The target is a helix-turn-helix protein from Phyllobacteriaceae.

Target sequence: MGEIIEAITAALNSGANVITALRDAYGYSIEDLSTTSGLAVSEVEDLEAGNIDPAKLARLTASLGLPEGLGQPEETGMPARLAS

Starting minibinder sequence: SREELYEEAMRLAMQIAKYLGSKEGLTEEDRRIVSELLNRVKGVIRAAGDRDIEAFIDEILREIEAGIEVSELKFMVNYLHALAKKARDRLRQ

Predicted structure:
């Protein structure tokens, strides 16, 4: 179970876009993420293109049960801590 | 075929994930519905002979009875989908 969180974190630390990291970790398509999050396919695509709307990202990560703040844009910092 | 069984497990897991995606908490009825669907996934996984994924489904079912929070249940169900996909992909190599 922690394996998937570690994979996501490693991808983000390597500079991967958060949506790309999530798709690779779960084996989801953009359409799958759209289905689970309720976001339109175009909205998920925008997030993957780097147009990170914090509210849309939060909705997507919450729909997967992931920690608050995962992959949220931060001015200079690393992604928010996983767990707790 | 085993591949088809994993694909069915993935479909059912996605159905659960979609059901849970917008939930902010779990009612008793939610727990019953998710448990019922998970038992269907378990039957499919058992038919595929995958003891590891079957054990993980049993863990989810136990957590539901123990009062799992919705965020943790969402995580476990999406991870279940990932496990089934990985197992299916191994058959395609």
């Amino acid at each position: 179970m922690g394996e998937i969180i570690e994979a996501i974190t490693a991808a983000l630390n390597s500079g991967a876009n958060v949506i790309t990291a999530l798709r690779d970790a779960y084996g989801y398509s953009i359409e799958d993420l759209s289905t689970t999050s309720g976001l339109a396919v175009s909205e998920v695509e925008d997030l993957e293109a780097g147009n990170i709307d914090p509210a849309k990202l939060a909705r997507l990560t919450a729909s997967l049960g992931l920690p608050e703040g995962l992959g949220q844009p931060e001015e200079t910092g690393m992604p928010a801590r996983l767990a707790s | 075929s085993r591949e088809e069984l994993y694909e069915e497990a993935m479909r059912l897991a996605m159905q659960i994930a979609k059901y849970l995606g917008s939930k902010e908490g779990l009612t008793e009825e939610d727990r019953r519905i998710v448990s019922e669907l998970l038992n269907r996934v378990k039957g499919v996984i058992r038919a595929a002979g995958d003891r590891d994924i079957e054990a993980f489904i049993d863990e989810i079912l136990r957590e539901i009875e123990a009062g799992i929070e919705v965020s943790e249940l969402k995580f476990m169900v999406n991870y279940l989908h990932a496990l089934a996909k990985k197992a299916r992909d191994r058959l395609r190599q």

Every structure and binding outcome here is a computed prediction, untested by experiment.

What happens when the binder's Gly21, which sits in helix 1 and only grazes the target's Thr36 and Ser63, becomes Arg? Predicted binding is weaker, so the starting design remains the incumbent, the best so far. The arginine hydrogen-bonds to the backbone of target Thr35 and lies against Thr36, Ser37 and Gly38. However, binder Phe75 loses target Ile4, and binder Tyr79 loses its hydrogen bond to target Glu3, suggesting that the added bulk unsettles contacts elsewhere.

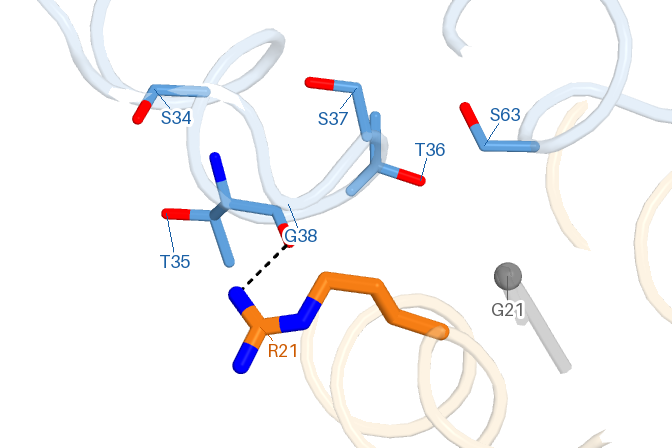
Gly21 to Arg near target Thr35, Thr36, Ser37 and Gly38, with the old residue gray, the new one orange and the target's residues blue. These views use one predicted model apiece and draw its polar contacts as dashes; some don't hold up in repeat predictions, and the text doesn't count them.

Binder Asn78, in helix 4, nestles against the target's Tyr26, Tyr28 and Leu64 and hydrogen-bonds to Tyr28, so how does Asn78 to Ile fare? It makes predicted binding much weaker. No reliable pose emerges to explain why, but a branched, nonpolar side chain cannot supply that hydrogen bond.

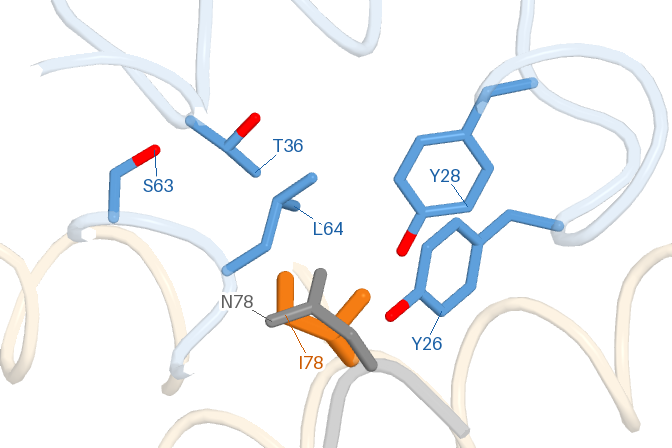
Asn78 to Ile, with target Tyr26, Tyr28 and Leu64.

What about binder Asn78 to Asp, facing the same target tyrosines and leucine? Predicted binding is weaker than the incumbent's. Aspartate keeps those contacts, including the hydrogen bond to target Tyr28, although binder Tyr79 loses its bond to target Glu3. Since the shape hardly changes, the likely cost is placing a charge among largely nonpolar neighbours.

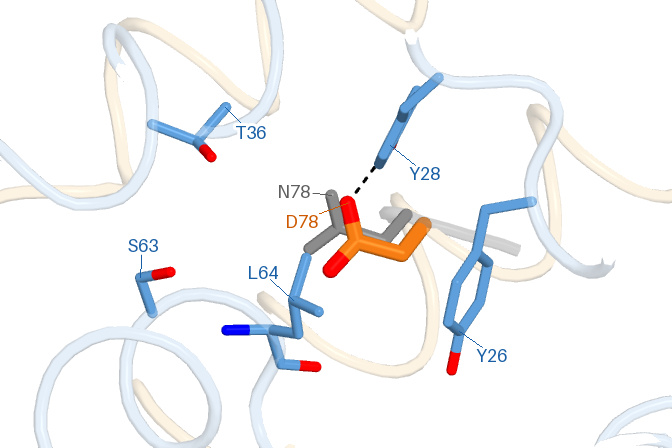
Asn78 to Asp beside target Tyr26, Tyr28 and Leu64.

One turn along helix 4, binder His81 rests on target Tyr28. What does His81 to Arg do? Predicted binding becomes much stronger, and the mutation is carried forward. Arginine stays against target Tyr28 while adding a hydrogen bond to the backbone of Gly27 and a salt bridge with Asp32. Binder Phe56 also meets target Met1. In this design, arginine's reach and its broad, hydrogen-donating tip plausibly help secure the helix.

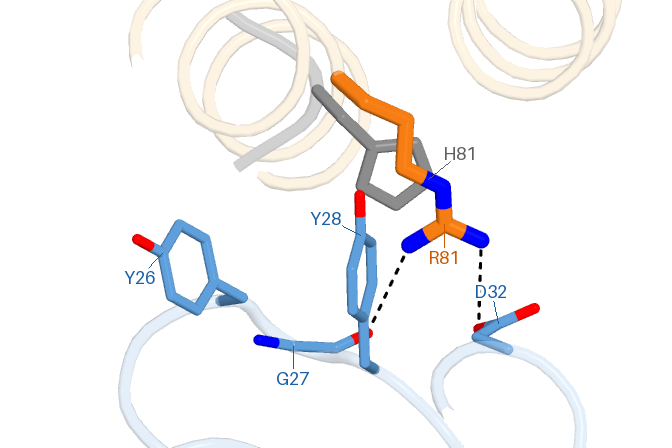
His81 to Arg, with target Gly27, Tyr28 and Asp32.

Next door, binder Ala82 touches target Tyr26. How does the design respond to Ala82 to Tyr? The result is much stronger predicted binding, and the incumbent now carries both Arg81 and Tyr82. The ring spreads across the target's Glu3, Ile4, Ala25 and Tyr26 and hydrogen-bonds to Glu3, apparently filling space that alanine leaves empty. Other contacts shift: binder Lys18 gains a salt bridge with target Asp32, binder Arg81 bonds to the backbone of target Tyr26, and binder Lys74 releases target Ala62 and Gly65.

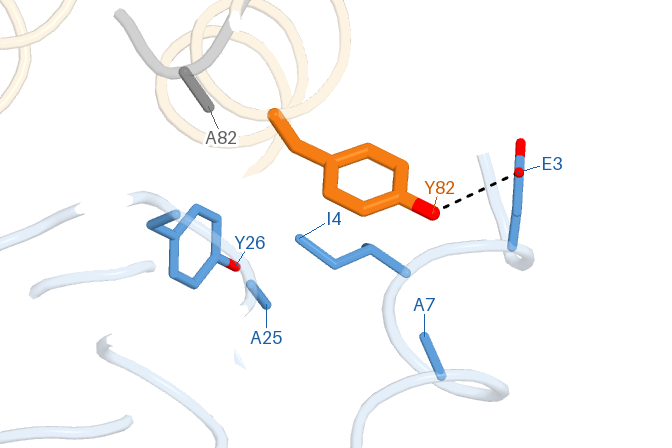
Ala82 to Tyr among target Glu3, Ile4, Ala25 and Tyr26.

Binder Arg81 now lies on target Tyr28 and hydrogen-bonds to the backbone of Tyr26 and Gly27. What follows from Arg81 to Lys? Predicted binding is much weaker. Lysine keeps target Tyr28 and forms a salt bridge with target Asp32, but the backbone bonds vanish and binder Lys18 loses its own bridge to that aspartate. Positive charge alone seems insufficient here.

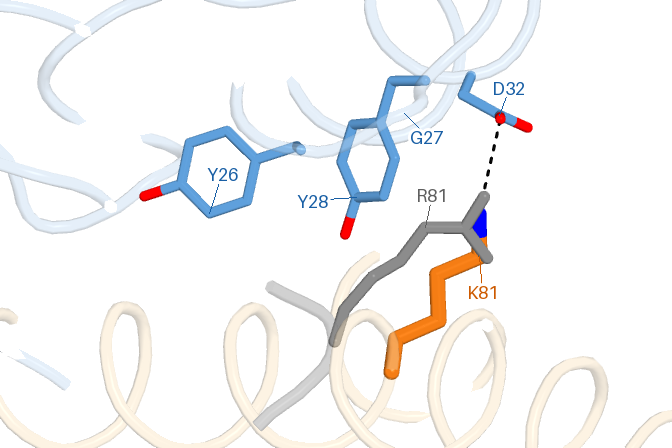
Arg81 to Lys near target Tyr26, Gly27, Tyr28 and Asp32.

And if binder Tyr82, which covers the target's Glu3, Ile4, Ala25 and Tyr26, becomes Lys? This trial gives weaker predicted binding. Lysine still reaches target Ile4 and Tyr26 and hydrogen-bonds to the backbone of Ala25, but it makes no contact with Glu3 despite their opposite charges. A thin, flexible chain probably fills this space less well than a ring.

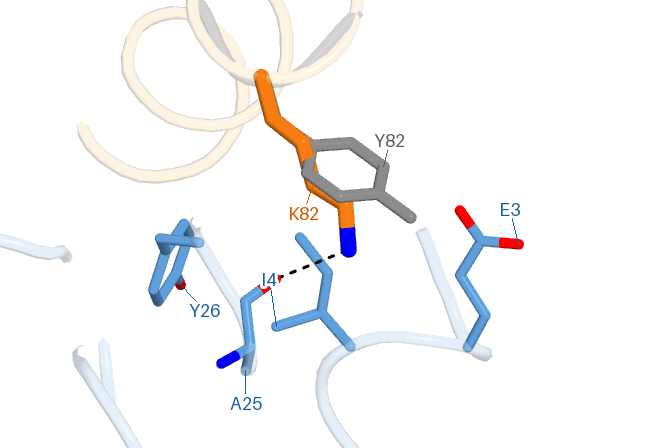
Tyr82 to Lys, with the old binder laid onto the new pose beside target Glu3, Ile4, Ala25 and Tyr26.

Back in helix 1, binder Met14 leans on the target's Tyr28 and Asp32. Does Met14 to Ile change anything? Predicted binding is about the same, and the incumbent stays. Isoleucine touches the same target residues, so methionine's particular shape appears unnecessary.

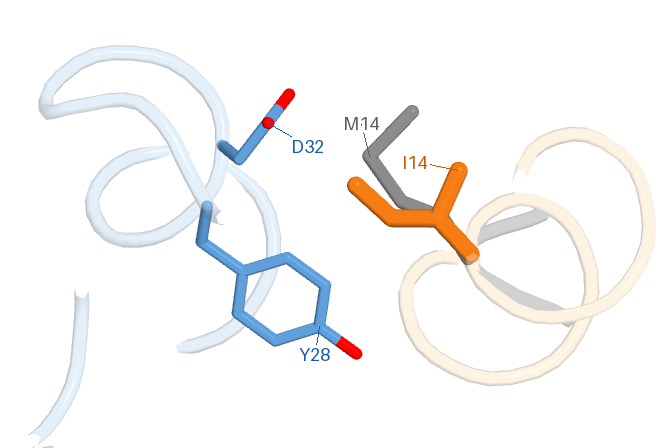
Met14 to Ile beside target Tyr28 and Asp32.

With Tyr82 in place, what comes of binder Arg81 to His, replacing the side chain that engages the target's Tyr26, Gly27 and Tyr28? Predicted binding is essentially unchanged, and Arg81 is retained. Histidine touches only target Tyr28, while binder Met14 gains target Thr35 and Thr36. Arginine's earlier advantage thus seems to depend on context, perhaps because Tyr82 now secures this region. Histidine also lacks the backbone bonds, so their loss alone cannot explain the result with lysine.

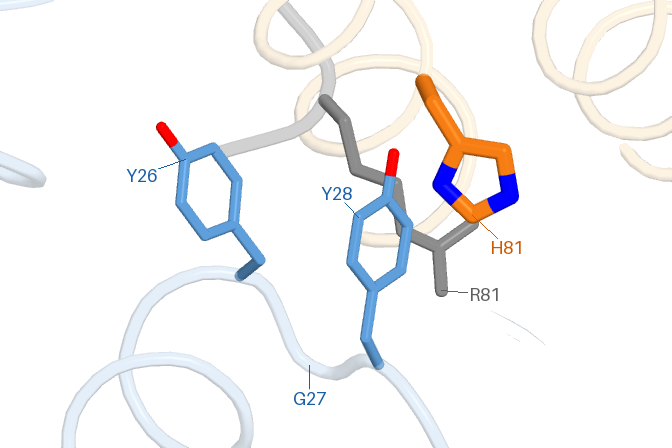
Arg81 to His, with target Tyr26, Gly27 and Tyr28.

Binder Ser71, in helix 4, only brushes target Gly65. What is the effect of Ser71 to Arg? Predicted binding holds about level, and the mutation is not kept. Arginine meets the target's Ala62 and Gly65, hydrogen-bonds to the backbone of Leu66 and forms a salt bridge with Glu68. These contacts may only repay the cost of ordering a long side chain and drawing it out of water.

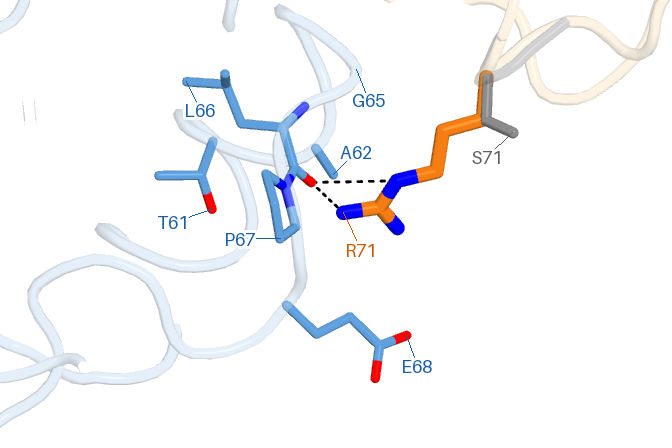
Ser71 to Arg near target Ala62, Gly65, Leu66 and Glu68.

How does binder Met14 to Gln, a polar replacement against the target's Tyr28 and Asp32, turn out? There is no appreciable change in predicted binding, so Met14 stays. Glutamine preserves those contacts, as isoleucine does. Binder Lys18 loses its salt bridge with target Asp32, which suggests that this bridge is dispensable.

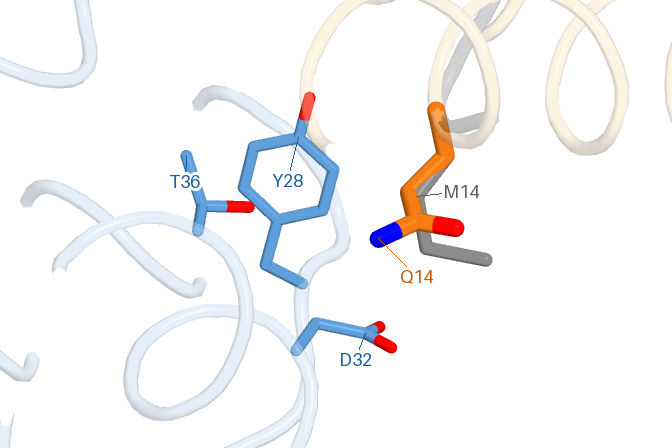
Met14 to Gln, with target Tyr28, Asp32 and Thr36.

Binder Ala17, in helix 1, has only glancing contact with the target's Tyr28 and Thr36. What does Ala17 to Leu bring? Predicted binding turns much weaker. Leucine presses on target Thr36, while binder Arg81 loses its bond to the backbone of target Gly27. There may be too little room for a larger residue without shifting the binder.

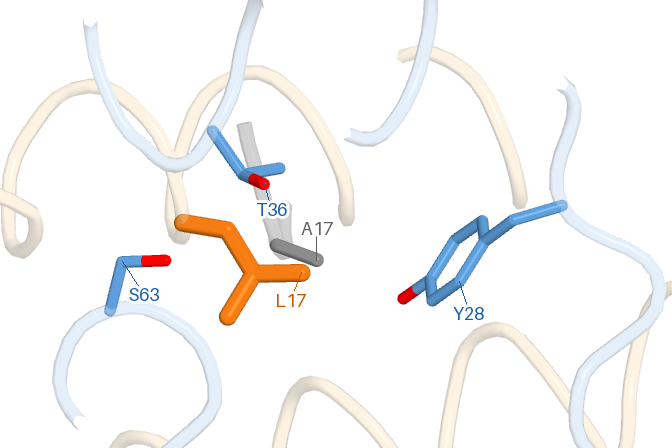
Ala17 to Leu near target Tyr28, Thr36 and Ser63.

At the same spot beside target Tyr28 and Thr36, what about binder Ala17 to Asn? Here too, predicted binding is much weaker. Asparagine still only skims those residues, and binder Arg81 loses its bond to the backbone of target Tyr26. With polar and nonpolar replacements both costly, size is a plausible cause, and asparagine is also less suited to a helix than alanine.

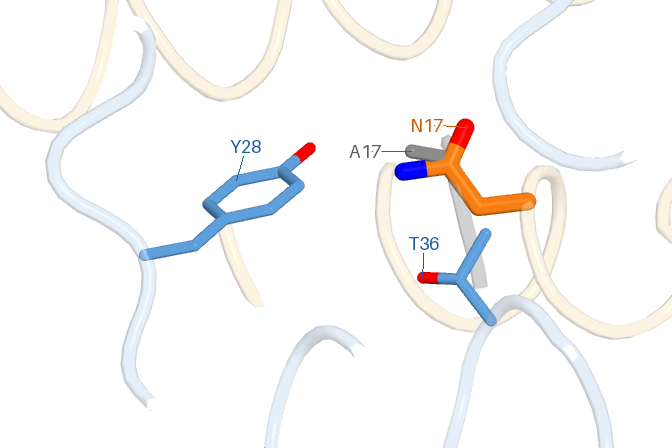
Ala17 to Asn beside target Tyr28 and Thr36.

Does it matter if binder Ser71, with its faint contact to target Gly65, becomes Ala? Predicted binding stays roughly where it is, and the incumbent stands. Alanine is just as marginal a neighbour of that glycine. Since serine, arginine and alanine perform alike, this position probably contributes little.

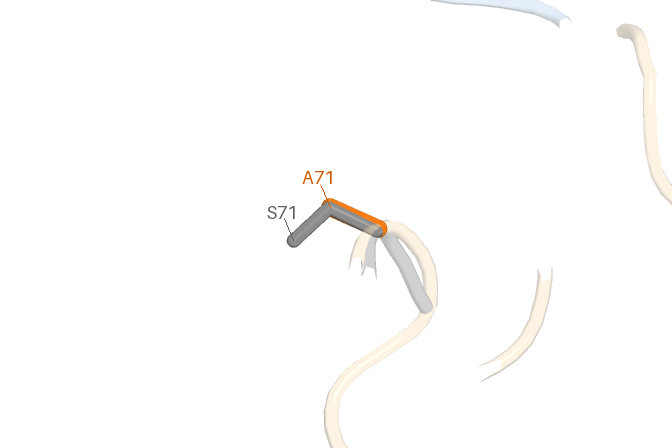
Ser71 to Ala, with no target residue close enough to be drawn.

Binder Phe75, in helix 4, lies against the target's Met1, Ile4, Ile5, Gly65 and Leu66. Where does Phe75 to Asp lead? It leads to much weaker predicted binding. Aspartate retains only target Met1 and Gly65, giving up the isoleucines and the leucine. This hydrophobic patch likely needs a large nonpolar partner, and a short, charged side chain offers neither the size nor the chemistry.

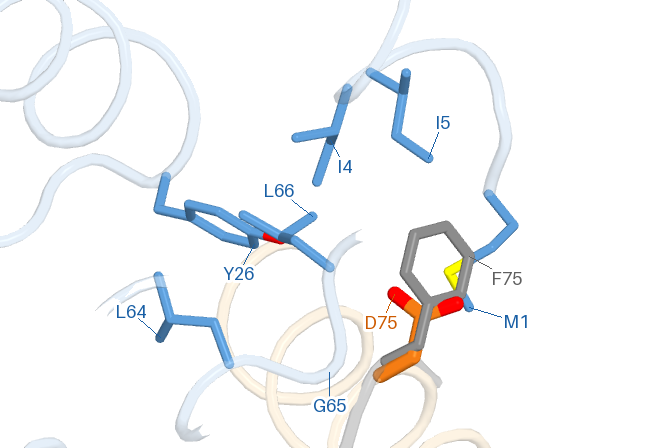
Phe75 to Asp among target Met1, Ile4, Ile5, Gly65 and Leu66.

What if binder Gly21, lightly touching the target's Thr36 and Ser63, becomes Pro? Predicted binding comes out much weaker. Proline sits against target Thr36, and the contacts otherwise change too little to explain the result. Its ring may distort helix 1, since proline cannot donate the usual helical hydrogen bond. Together with the arginine trial, this suggests little tolerance for a side chain here.

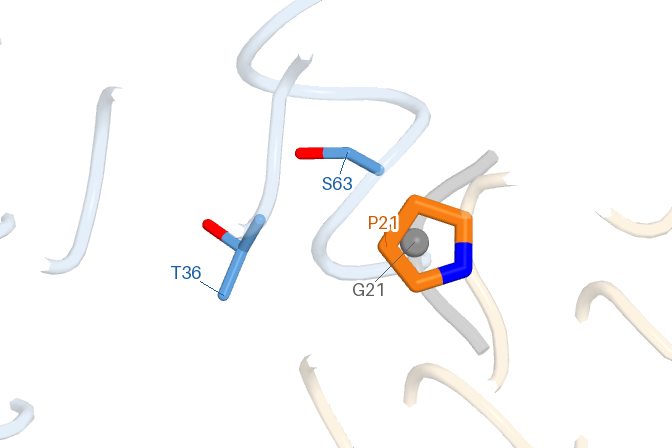
Gly21 to Pro, with target Thr36 and Ser63.

Binder Tyr79, in helix 4, covers the target's Met1 and Ile4 and hydrogen-bonds to Glu3. How does Tyr79 to Asp compare? Its predicted binding is much weaker. Aspartate scarcely reaches target Met1, binder Met76 loses that residue too, and binder Lys85 loses its bond to the backbone of target Asp24. Lost nonpolar contact and a negative charge near target Glu3 may both contribute.

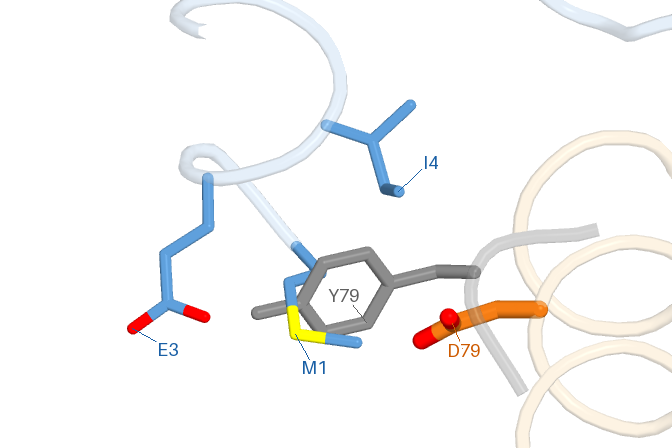
Tyr79 to Asp near target Met1, Glu3 and Ile4.

In the incumbent, binder Lys74 of helix 4 rests against target Ser63. What happens with Lys74 to Phe? The mutation leaves predicted binding much weaker. The complex cannot be modelled with confidence, so contacts offer no explanation. Possibly a rigid ring cannot fit where a flexible lysine can bend toward water.

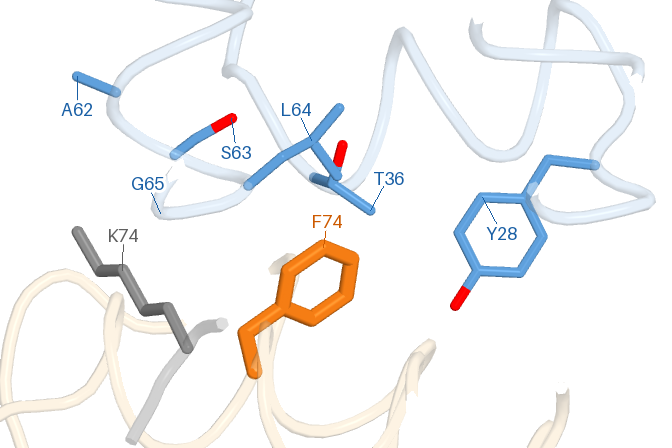
Lys74 to Phe, with target Ala62, Ser63, Leu64 and Gly65.

What does binder Ala17 to Met do, putting a flexible chain where alanine just grazes the target's Tyr28 and Thr36? Predicted binding is again much weaker. Methionine reaches target Leu64, but binder Phe75 loses target Ile4. Leucine, asparagine and methionine differ in chemistry yet all exceed alanine in size, which supports the inference that space is tight.

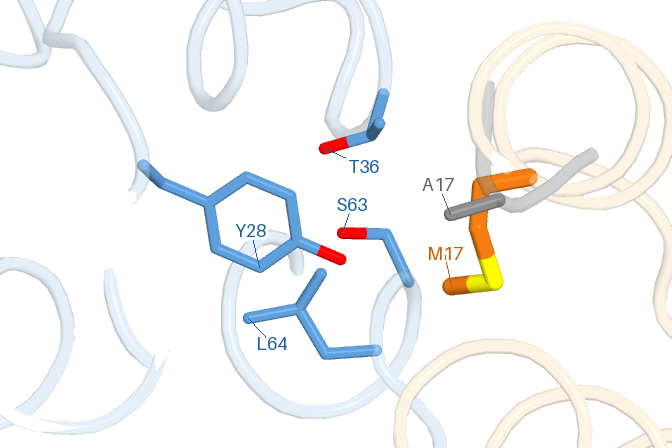
Ala17 to Met near target Tyr28, Thr36, Ser63 and Leu64.

The best design overall combines His81 to Arg with Ala82 to Tyr, and its predicted binding is much stronger than that of the starting design.

Final sequence: SREELYEEAMRLAMQIAKYLGSKEGLTEEDRRIVSELLNRVKGVIRAAGDRDIEAFIDEILREIEAGIEVSELKFMVNYLRYLAKKARDRLRQ

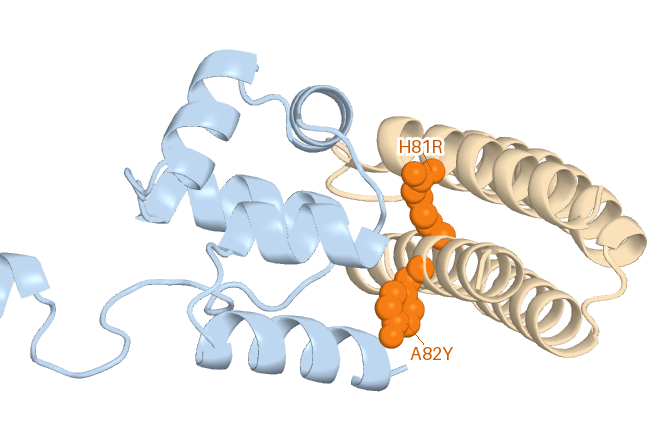
The whole final complex, with the target pale blue, the binder pale orange, and binder Arg81 and Tyr82 as orange spheres.

Against this target, the predictions favor a binder whose helix 4 carries most of the interface. They favor aromatic side chains at binder positions 75, 79 and 82: phenylalanine for the hydrophobic patch around target Ile4, Ile5 and Leu66, and tyrosines that cover nonpolar surface while hydrogen-bonding to target Glu3. Binder position 78 does best with a neutral, polar asparagine bonded to target Tyr28. At binder position 81, arginine is favored, although histidine does about as well once Tyr82 is present.

On the binder's helix 1, the predictions favor keeping Ala17 and Gly21 small, while binder positions 14 and 71 tolerate the replacements tried. The binder changes to avoid are aspartate at 75, 78 or 79, isoleucine at 78, lysine at 81 or 82, phenylalanine in place of Lys74, and added bulk at 17 or 21, even where that bulk makes new contacts.